# Substitutions in a minibinder against a Lacticaseibacillus chemotaxis protein

A glycine partway along a helix, with no side chain to offer a partner, was the most distinctive residue of the site on this target, a methyl-accepting chemotaxis protein from Lacticaseibacillus. The sequence used may be a single domain of it.

Target sequence: MLFMNKQQIKMAHYGTTINDVVEQTQDNQEMMAPLFEPLREAIDAGKLADYDQDTYDDTRVVFREGTDAYKKLLTRLQEVAVPARLVGPHRTLIHNFAAFTEACEAMTESLKSDLEVDVTAFNAAEKAQDEAIQKFTKQIQKISAILQ

Starting binder, 93 residues: DKEERKKLQKEILEKLEEKEEELKEQVKKDKKEYKAALKKFLDVYDDDDDDDEEAEKVFEEHFEVLKKFLPALLSLIKVRSDKVLLRIRVRDQ

This is the structural model for those sequences.
Amino acid sequence: MLFMNKQQIKMAHYGTTINDVVEQTQDNQEMMAPLFEPLREAIDAGKLADYDQDTYDDTRVVFREGTDAYKKLLTRLQEVAVPARLVGPHRTLIHNFAAFTEACEAMTESLKSDLEVDVTAFNAAEKAQDEAIQKFTKQIQKISAILQ
Amino acid sequence: DKEERKKLQKEILEKLEEKEEELKEQVKKDKKEYKAALKKFLDVYDDDDDDDEEAEKVFEEHFEVLKKFLPALLSLIKVRSDKVLLRIRVRDQ
Repeated sequence: MLFMNKQQIKMAHYGTTINDVVEQTQDNQEMMAPLFEPLREAIDAGKLADYDQDTYDDTRVVFREGTDAYKKLLTRLQEVAVPARLVGPHRTLIHNFAAFTEACEAMTESLKSDLEVDVTAFNAAEKAQDEAIQKFTKQIQKISAILQ
Repeated sequence: DKEERKKLQKEILEKLEEKEEELKEQVKKDKKEYKAALKKFLDVYDDDDDDDEEAEKVFEEHFEVLKKFLPALLSLIKVRSDKVLLRIRVRDQ
């Protein structure tokens, strides 16, 4: 019986890091969704002026915290040791997640003080987040196929 | 026709929400298994004195659990993206 070689250990650690980033991305979405969805509905209904101020303020804080959490995950992707055959695919993964993080920053910044939402920026950020997360997810699927 | 399109979009949204709840439950179950396997993996990874055969078995089990958990996570994220895309289409009409 042979111990896993150094390359196999590096691959396992890489796969674990990728899974943790994906899991924490999903967890962060779960944390933010209860604050995002009512705000989205109020904006769509044209009822933002009637939105609870304390809830809006909490939303701004949670969105800042969520965006900062995504930035930490981006750093983890930039710092992980990458197996040689994955260097190219991993570079694309970083690009896609960086775009996602930038879109989250833009959405957070669109929430101005005193119930003022830059709706054009908010909507653009929502679309950009989704486009980036789709590319990220697709790239994870490609990397996962290589890991097998 | 606007009325038929709105009705179809509502039906699609309801199906996506149902699928999202199913995937949340799957992710919750898989996450428990993954966390147990991850703990074992980290213990072996940090411990240079582990038996080579035991370490290899732990790594293999962890990798199998990861291969189950990661697709479940991706499926949940995909369904949420489908909901966002539907919302954007409804808003733009």

The binder met the site with two helices, and its Leu66 lay over that glycine, the target's Gly15. All structures were models, and binding effects were predicted from them, not measured. Each variant carried substitutions in the binder and was compared with the working design, the best one up to that point.

Variant 1. There was reason to expect that phenylalanine in place of Tyr34 would weaken binding. This first-helix tyrosine had packed against the target's Asn19 and hydrogen-bonded to Asn19 and Asp20. Phenylalanine kept the packing but, lacking the hydroxyl, made neither bond, which probably explained the loss. Tyr34 stayed.

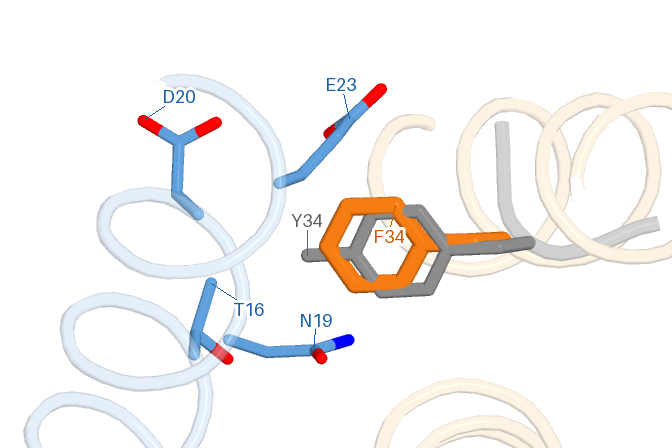
Phenylalanine (orange) in place of Tyr34 (gray), with the target's Thr16, Asn19, Asp20 and Glu23 (blue). Throughout, dashed lines are the polar contacts of just the one model drawn; the text follows the consensus of the predictions, so the two can differ.

Variant 2. The read on tyrosine in place of Phe69 was a gain in predicted affinity. The second-helix ring still lay against the target's Glu23, but now also hydrogen-bonded to it and packed against Asn19. A hydroxyl suits a neighboring carboxylate, and it apparently outweighed the loss of two other binder contacts, Lys31's salt bridge to Glu23 and Leu76's packing on Gln26. This became the working design.

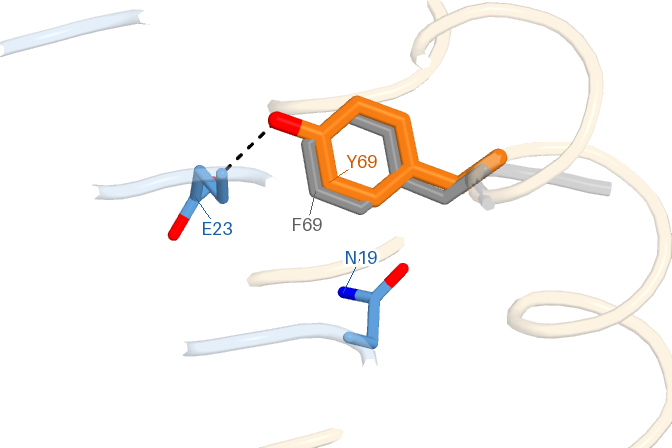
Tyrosine in place of Phe69, with the target's Asn19 and Glu23.

Variant 3. Introducing alanine in place of Ser75 kept predicted affinity about the same. Neither residue made lasting contact with the target from this second-helix position, and the substitution was not kept.

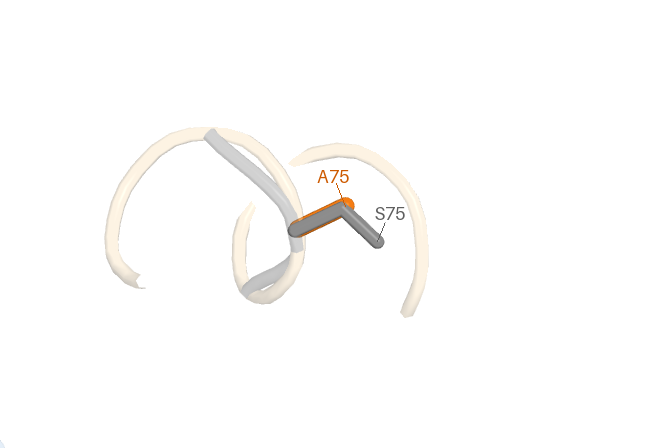
Alanine in place of Ser75, with no target residue near enough to draw.

Variant 4. When introduced into the second helix, glutamine in place of Ile77 impaired predicted binding. Isoleucine had packed against the target's Gln26 and Ile133. Glutamine hydrogen-bonded to Gln26 and touched Thr137 but left Ile133, while the binder's Ser81 lost its hydrogen bond to the target's Asp130. The new polar contact seemed a poor trade for nonpolar packing, and Ile77 stayed.

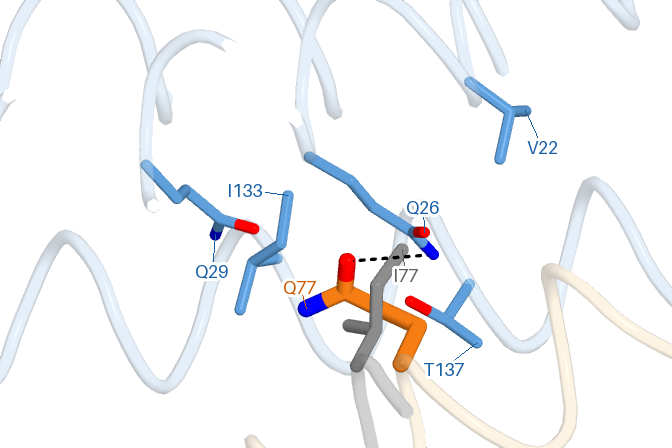
Glutamine in place of Ile77, with the target's Val22, Gln26, Gln29, Ile133 and Thr137.

Variant 5. With alanine in place of Asp50, threonine in place of Phe59 and isoleucine in place of Leu70, the predicted result was an improvement in binding. Position 50, in a loop, touched the target in neither form. In the second helix, Phe59 had packed against the target's Met4 and Ile9, whereas threonine only grazed Gln8, Ile9 and Ala12. Ile70 kept leucine's contact with the target's Asn19 but gave up Val22 and Ile140.

Elsewhere, the binder's Phe41 and Phe63 gained packing on the target's Ile9 and Met11, respectively, and one salt bridge formed while two broke. These contacts did not clearly explain the gain, and no single substitution could be credited. All three entered the working design.

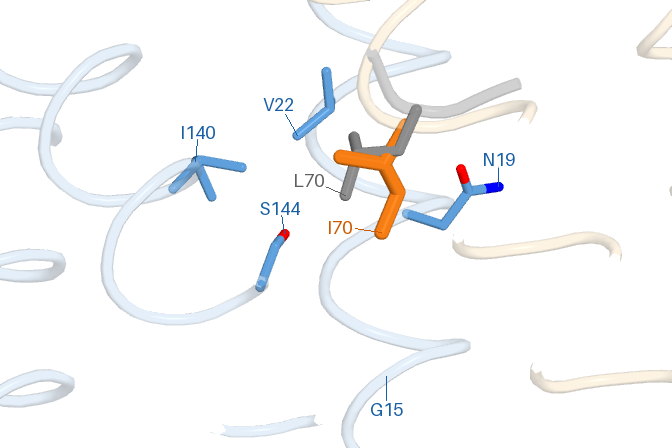
Isoleucine in place of Leu70, with the target's Gly15, Asn19, Val22, Ile140 and Ser144.

Variant 6. Relative to the working design, glutamate in place of Asp52 barely altered the predicted association. The longer side chain, early in the second helix, kept the charge and exchanged packing on the target's Phe3 for packing on Leu2. Asp52 stayed.

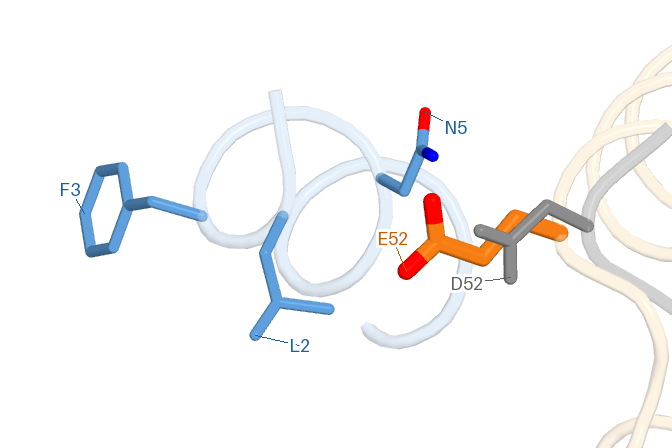
Glutamate in place of Asp52, with the target's Leu2, Phe3 and Asn5.

Variant 7. Proline in place of Asp48, threonine in place of Leu73 and leucine in place of Arg87 were together expected to make binding much weaker. Loop position 48 had no steady contact either way, and leucine at 87 lost only arginine's faint touch on the target's Phe36. Leu73, in the second helix, had spanned the target's Val22, Glu23 and Gln26, and the shorter threonine missed Gln26. The binder's Tyr34 and Arg80 also lost hydrogen bonds to the target's Asp20 and Gln26, respectively. Position 73 was a plausible cause, though not isolated, and none of the three was kept.

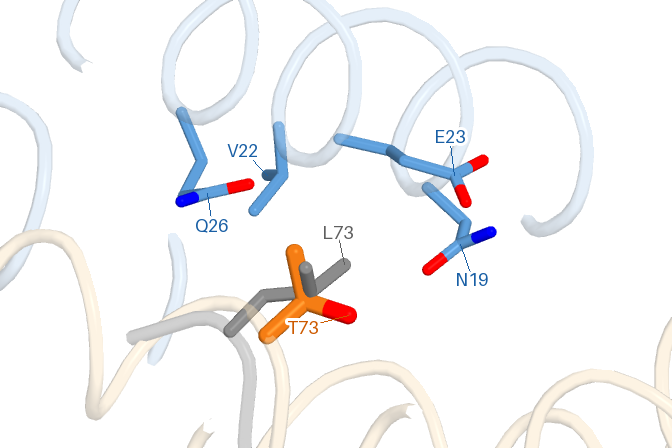
Threonine in place of Leu73, with the target's Asn19, Val22, Glu23 and Gln26.

Variant 8. For tyrosine in place of Phe41, the prediction was a loss in affinity. This first-helix phenylalanine had covered the target's Ile9, Ala12 and His13, but tyrosine retained only Ala12. Its hydroxyl found no partner on the target and may have pushed the ring off this largely nonpolar patch. Phe41 stayed.

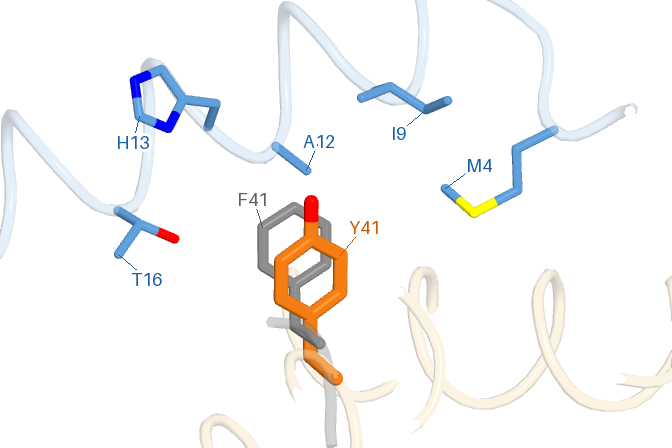
Tyrosine in place of Phe41, with the target's Met4, Ile9, Ala12, His13 and Thr16.

Variant 9. Putting glutamate in place of Phe63 sharply lowered predicted affinity. The second-helix ring had rested on the target's Met11 and Ala12, which offer a carboxylate nothing to pair with, and glutamate made no steady contact. The binder's Tyr34 also let go of the target's Asn19 and Asp20, suggesting that the ring helped seat this part of the interface. The variant was dropped.

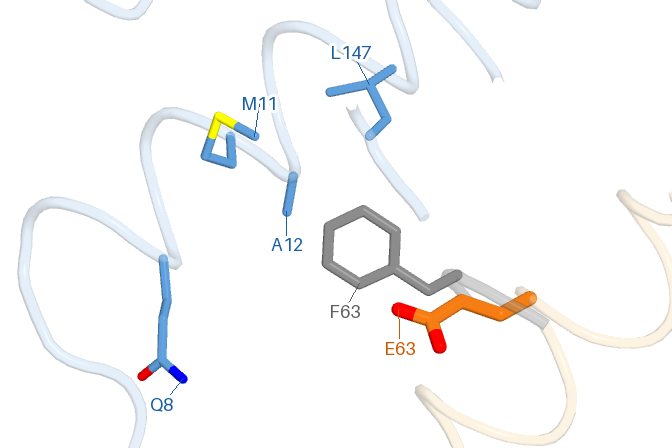
Glutamate in place of Phe63, with the target's Gln8, Met11, Ala12 and Leu147.

Variant 10. In this binder, aspartate in place of Gln93 had essentially no predicted effect on binding. The C-terminal residue had no lasting contact with the target, charged or not, and Gln93 stayed.

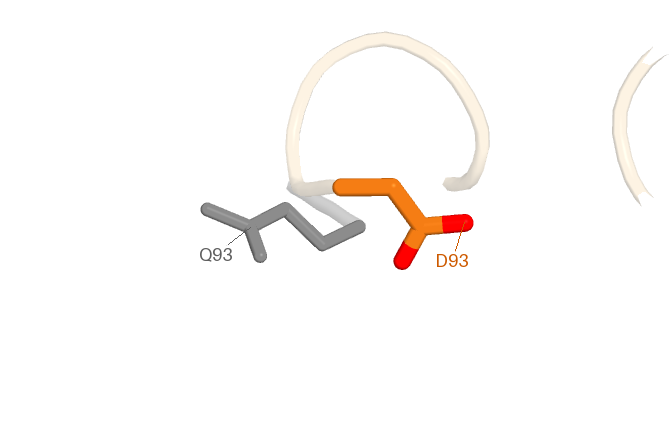
Aspartate in place of Gln93, with no target residue near enough to draw.

Variant 11. Were the binder to take proline in place of Asp48 alone, the predicted result would be little change in binding. The loop residue again made no steady contact. This suggested that the loss in variant 7 came mainly from position 73, position 87 or both. The proline was not kept.

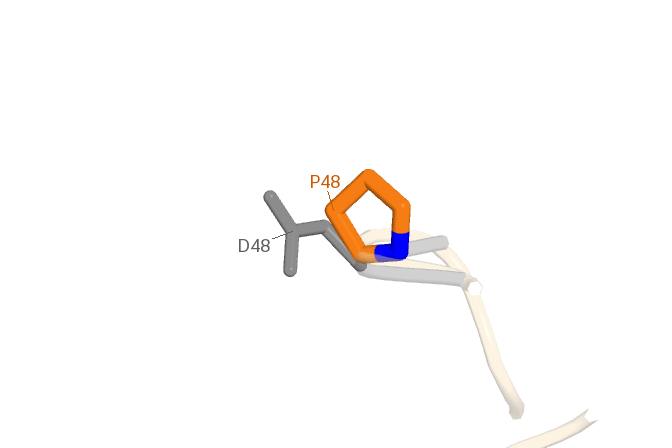
Proline in place of Asp48, with no target residue near enough to draw.

Variant 12. Against the working design, methionine in place of Ile88 left the modelled association about level. Late in the second helix, isoleucine had packed against the target's Glu126 and Lys127. Methionine, also nonpolar, held only Lys127, while the binder's Lys31 regained its salt bridge to the target's Glu23. Ile88 stayed.

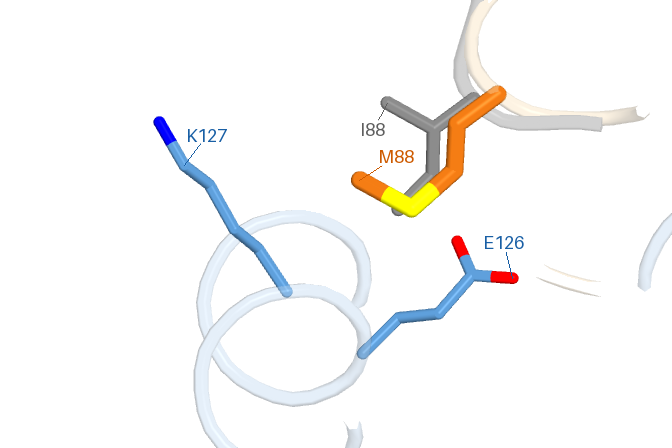
Methionine in place of Ile88, with the target's Glu126 and Lys127.

Variant 13. There was reason to expect weaker binding from threonine in place of Leu73, threonine in place of Val84 and glutamine in place of Leu85, all in the second helix. Thr84 kept valine's packing on the target's Glu126 and Asp130, and Gln85 traded packing on Asp130 for a hydrogen bond to Gln134. Thr73 again fell short of the target's Gln26, and the binder's Arg80 and Tyr34 again lost hydrogen bonds. The repetition pointed toward position 73 without isolating it, and the variant was dropped.

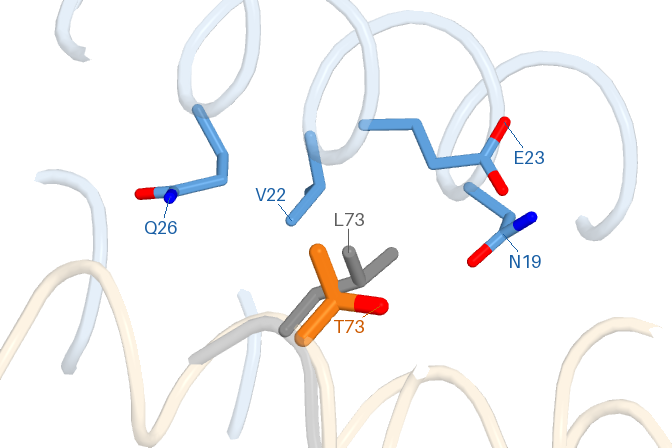
Threonine in place of Leu73, with the target's Asn19, Val22, Glu23 and Gln26.

Variant 14. The read on asparagine in place of Lys78 was no real difference in predicted affinity. This second-helix lysine had made no steady contact, whereas asparagine hydrogen-bonded to the target's Thr137. The bond may have been worth little more than the bonds to water it replaced. Lys78 stayed.

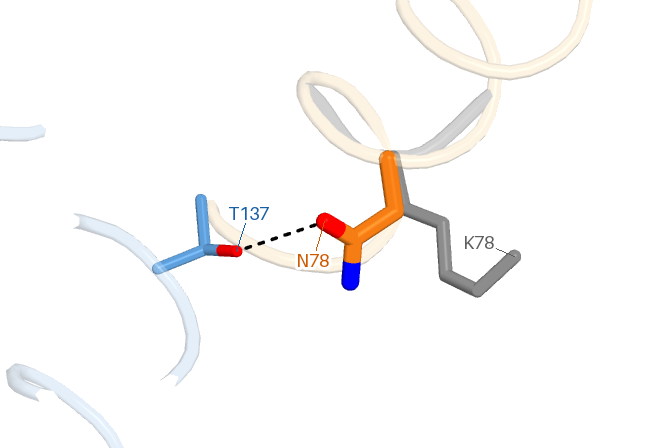
Asparagine in place of Lys78, with the target's Thr137.

Variant 15. Introducing phenylalanine in place of Leu66 greatly lowered predicted affinity. The ring kept leucine's contacts with the target's Gly15 and Asn19 and added Leu147. However, the binder's Phe41 came away from the target's Ile9 and His13, and its Tyr34 lost the bond to Asp20. The space over the glycine probably fitted leucine, while the larger ring wedged the binder's first helix away. Leu66 stayed.

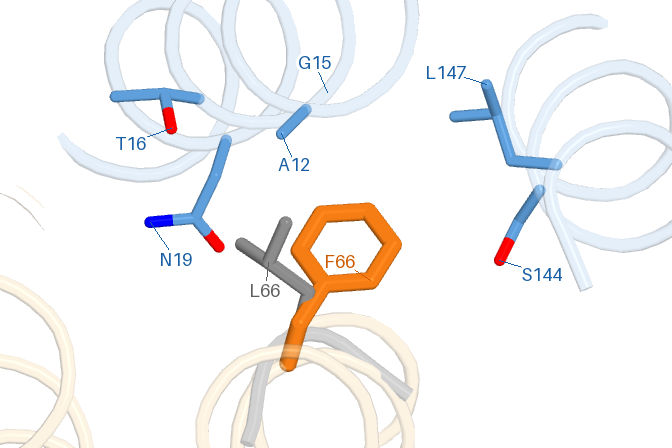
Phenylalanine in place of Leu66, with the target's Ala12, Gly15, Thr16, Asn19, Ser144 and Leu147.

Variant 16. When introduced into the first helix, lysine in place of Tyr45 had little effect on predicted binding. Both residues packed against the target's Ile9 and His13, so lysine's hydrocarbon stem could apparently stand in for the ring. The substitution was not kept.

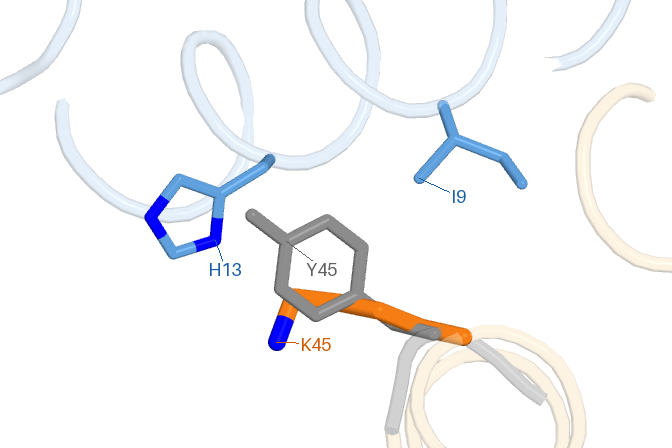
Lysine in place of Tyr45, with the target's Ile9 and His13.

Variant 17. With lysine in place of Leu73, the predicted result was a large loss of binding. Lysine still packed against the target's Val22 and Glu23, but met Gln26 through hydrogen bonds instead of packing. The binder's Tyr34 lost the target's Asn19 and Asp20, and its Lys24 lost a salt bridge to Glu30. Taken with the threonine variants, this suggested that the position needed a nonpolar side chain long enough to lie against Gln26. Leu73 stayed.

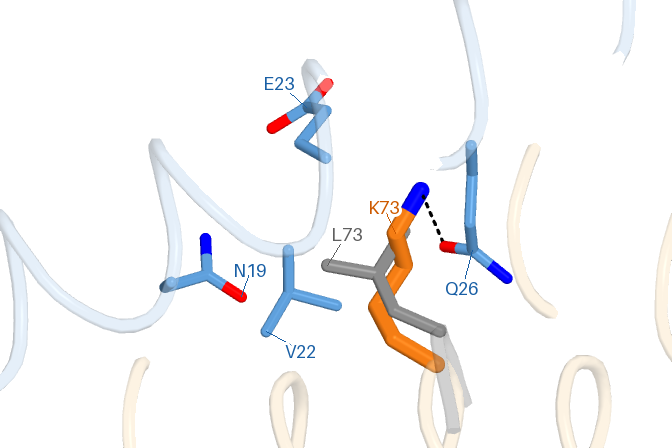
Lysine in place of Leu73, with the target's Asn19, Val22, Glu23 and Gln26.

Variant 18. Relative to the working design, glutamate in place of Lys31 hardly altered the predicted association. This first-helix lysine had only brushed the target's Glu23 and Asp27. Glutamate brought a like charge close to Glu23, perhaps tolerated because water screened it. Lys31 stayed.

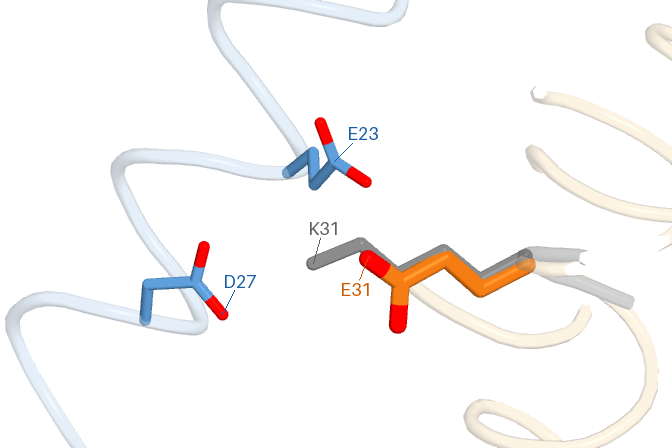
Glutamate in place of Lys31, with the target's Glu23 and Asp27.

The best design overall was variant 5, carrying Ala50, Thr59, Tyr69 and Ile70. It was predicted to bind far better than the starting binder, with a confidently modelled interface.

Final binder: DKEERKKLQKEILEKLEEKEEELKEQVKKDKKEYKAALKKFLDVYDDDDADDEEAEKVTEEHFEVLKKYIPALLSLIKVRSDKVLLRIRVRDQ

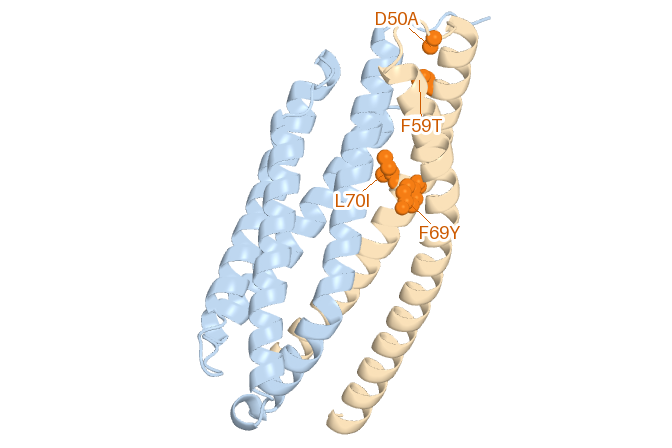
The final complex, with the target in pale blue, the binder in pale orange and the side chains that differ from the start as orange spheres.

## What the predictions favored

The models favored well-fitted nonpolar side chains along the target's helical face. Phenylalanines at binder positions 41 and 63 covered the target's Ile9, Met11, Ala12 and His13. Leucine at 66 suited the space over Gly15, leucine at 73 spanned Val22 to Gln26, and isoleucine at 77 lay against Gln26. Tyrosine was preferred where its hydroxyl had a partner, at binder position 34 with the target's Asp20 and at 69 with Glu23. The binder's Lys24 and Arg80 formed salt bridges with the target's Glu30, though neither was varied.

The predictions argued against a hydroxyl on the ring at binder position 41, an acid at 63, extra bulk at 66, and polar or charged replacements at 73 and 77, even ones that made new hydrogen bonds. Every variant that lost the bond from the binder's Tyr34 to the target's Asp20 was predicted to bind more weakly. Binder positions 31, 45, 48, 52, 75, 78, 88 and 93 tolerated the substitutions tried, with no clear predicted gain.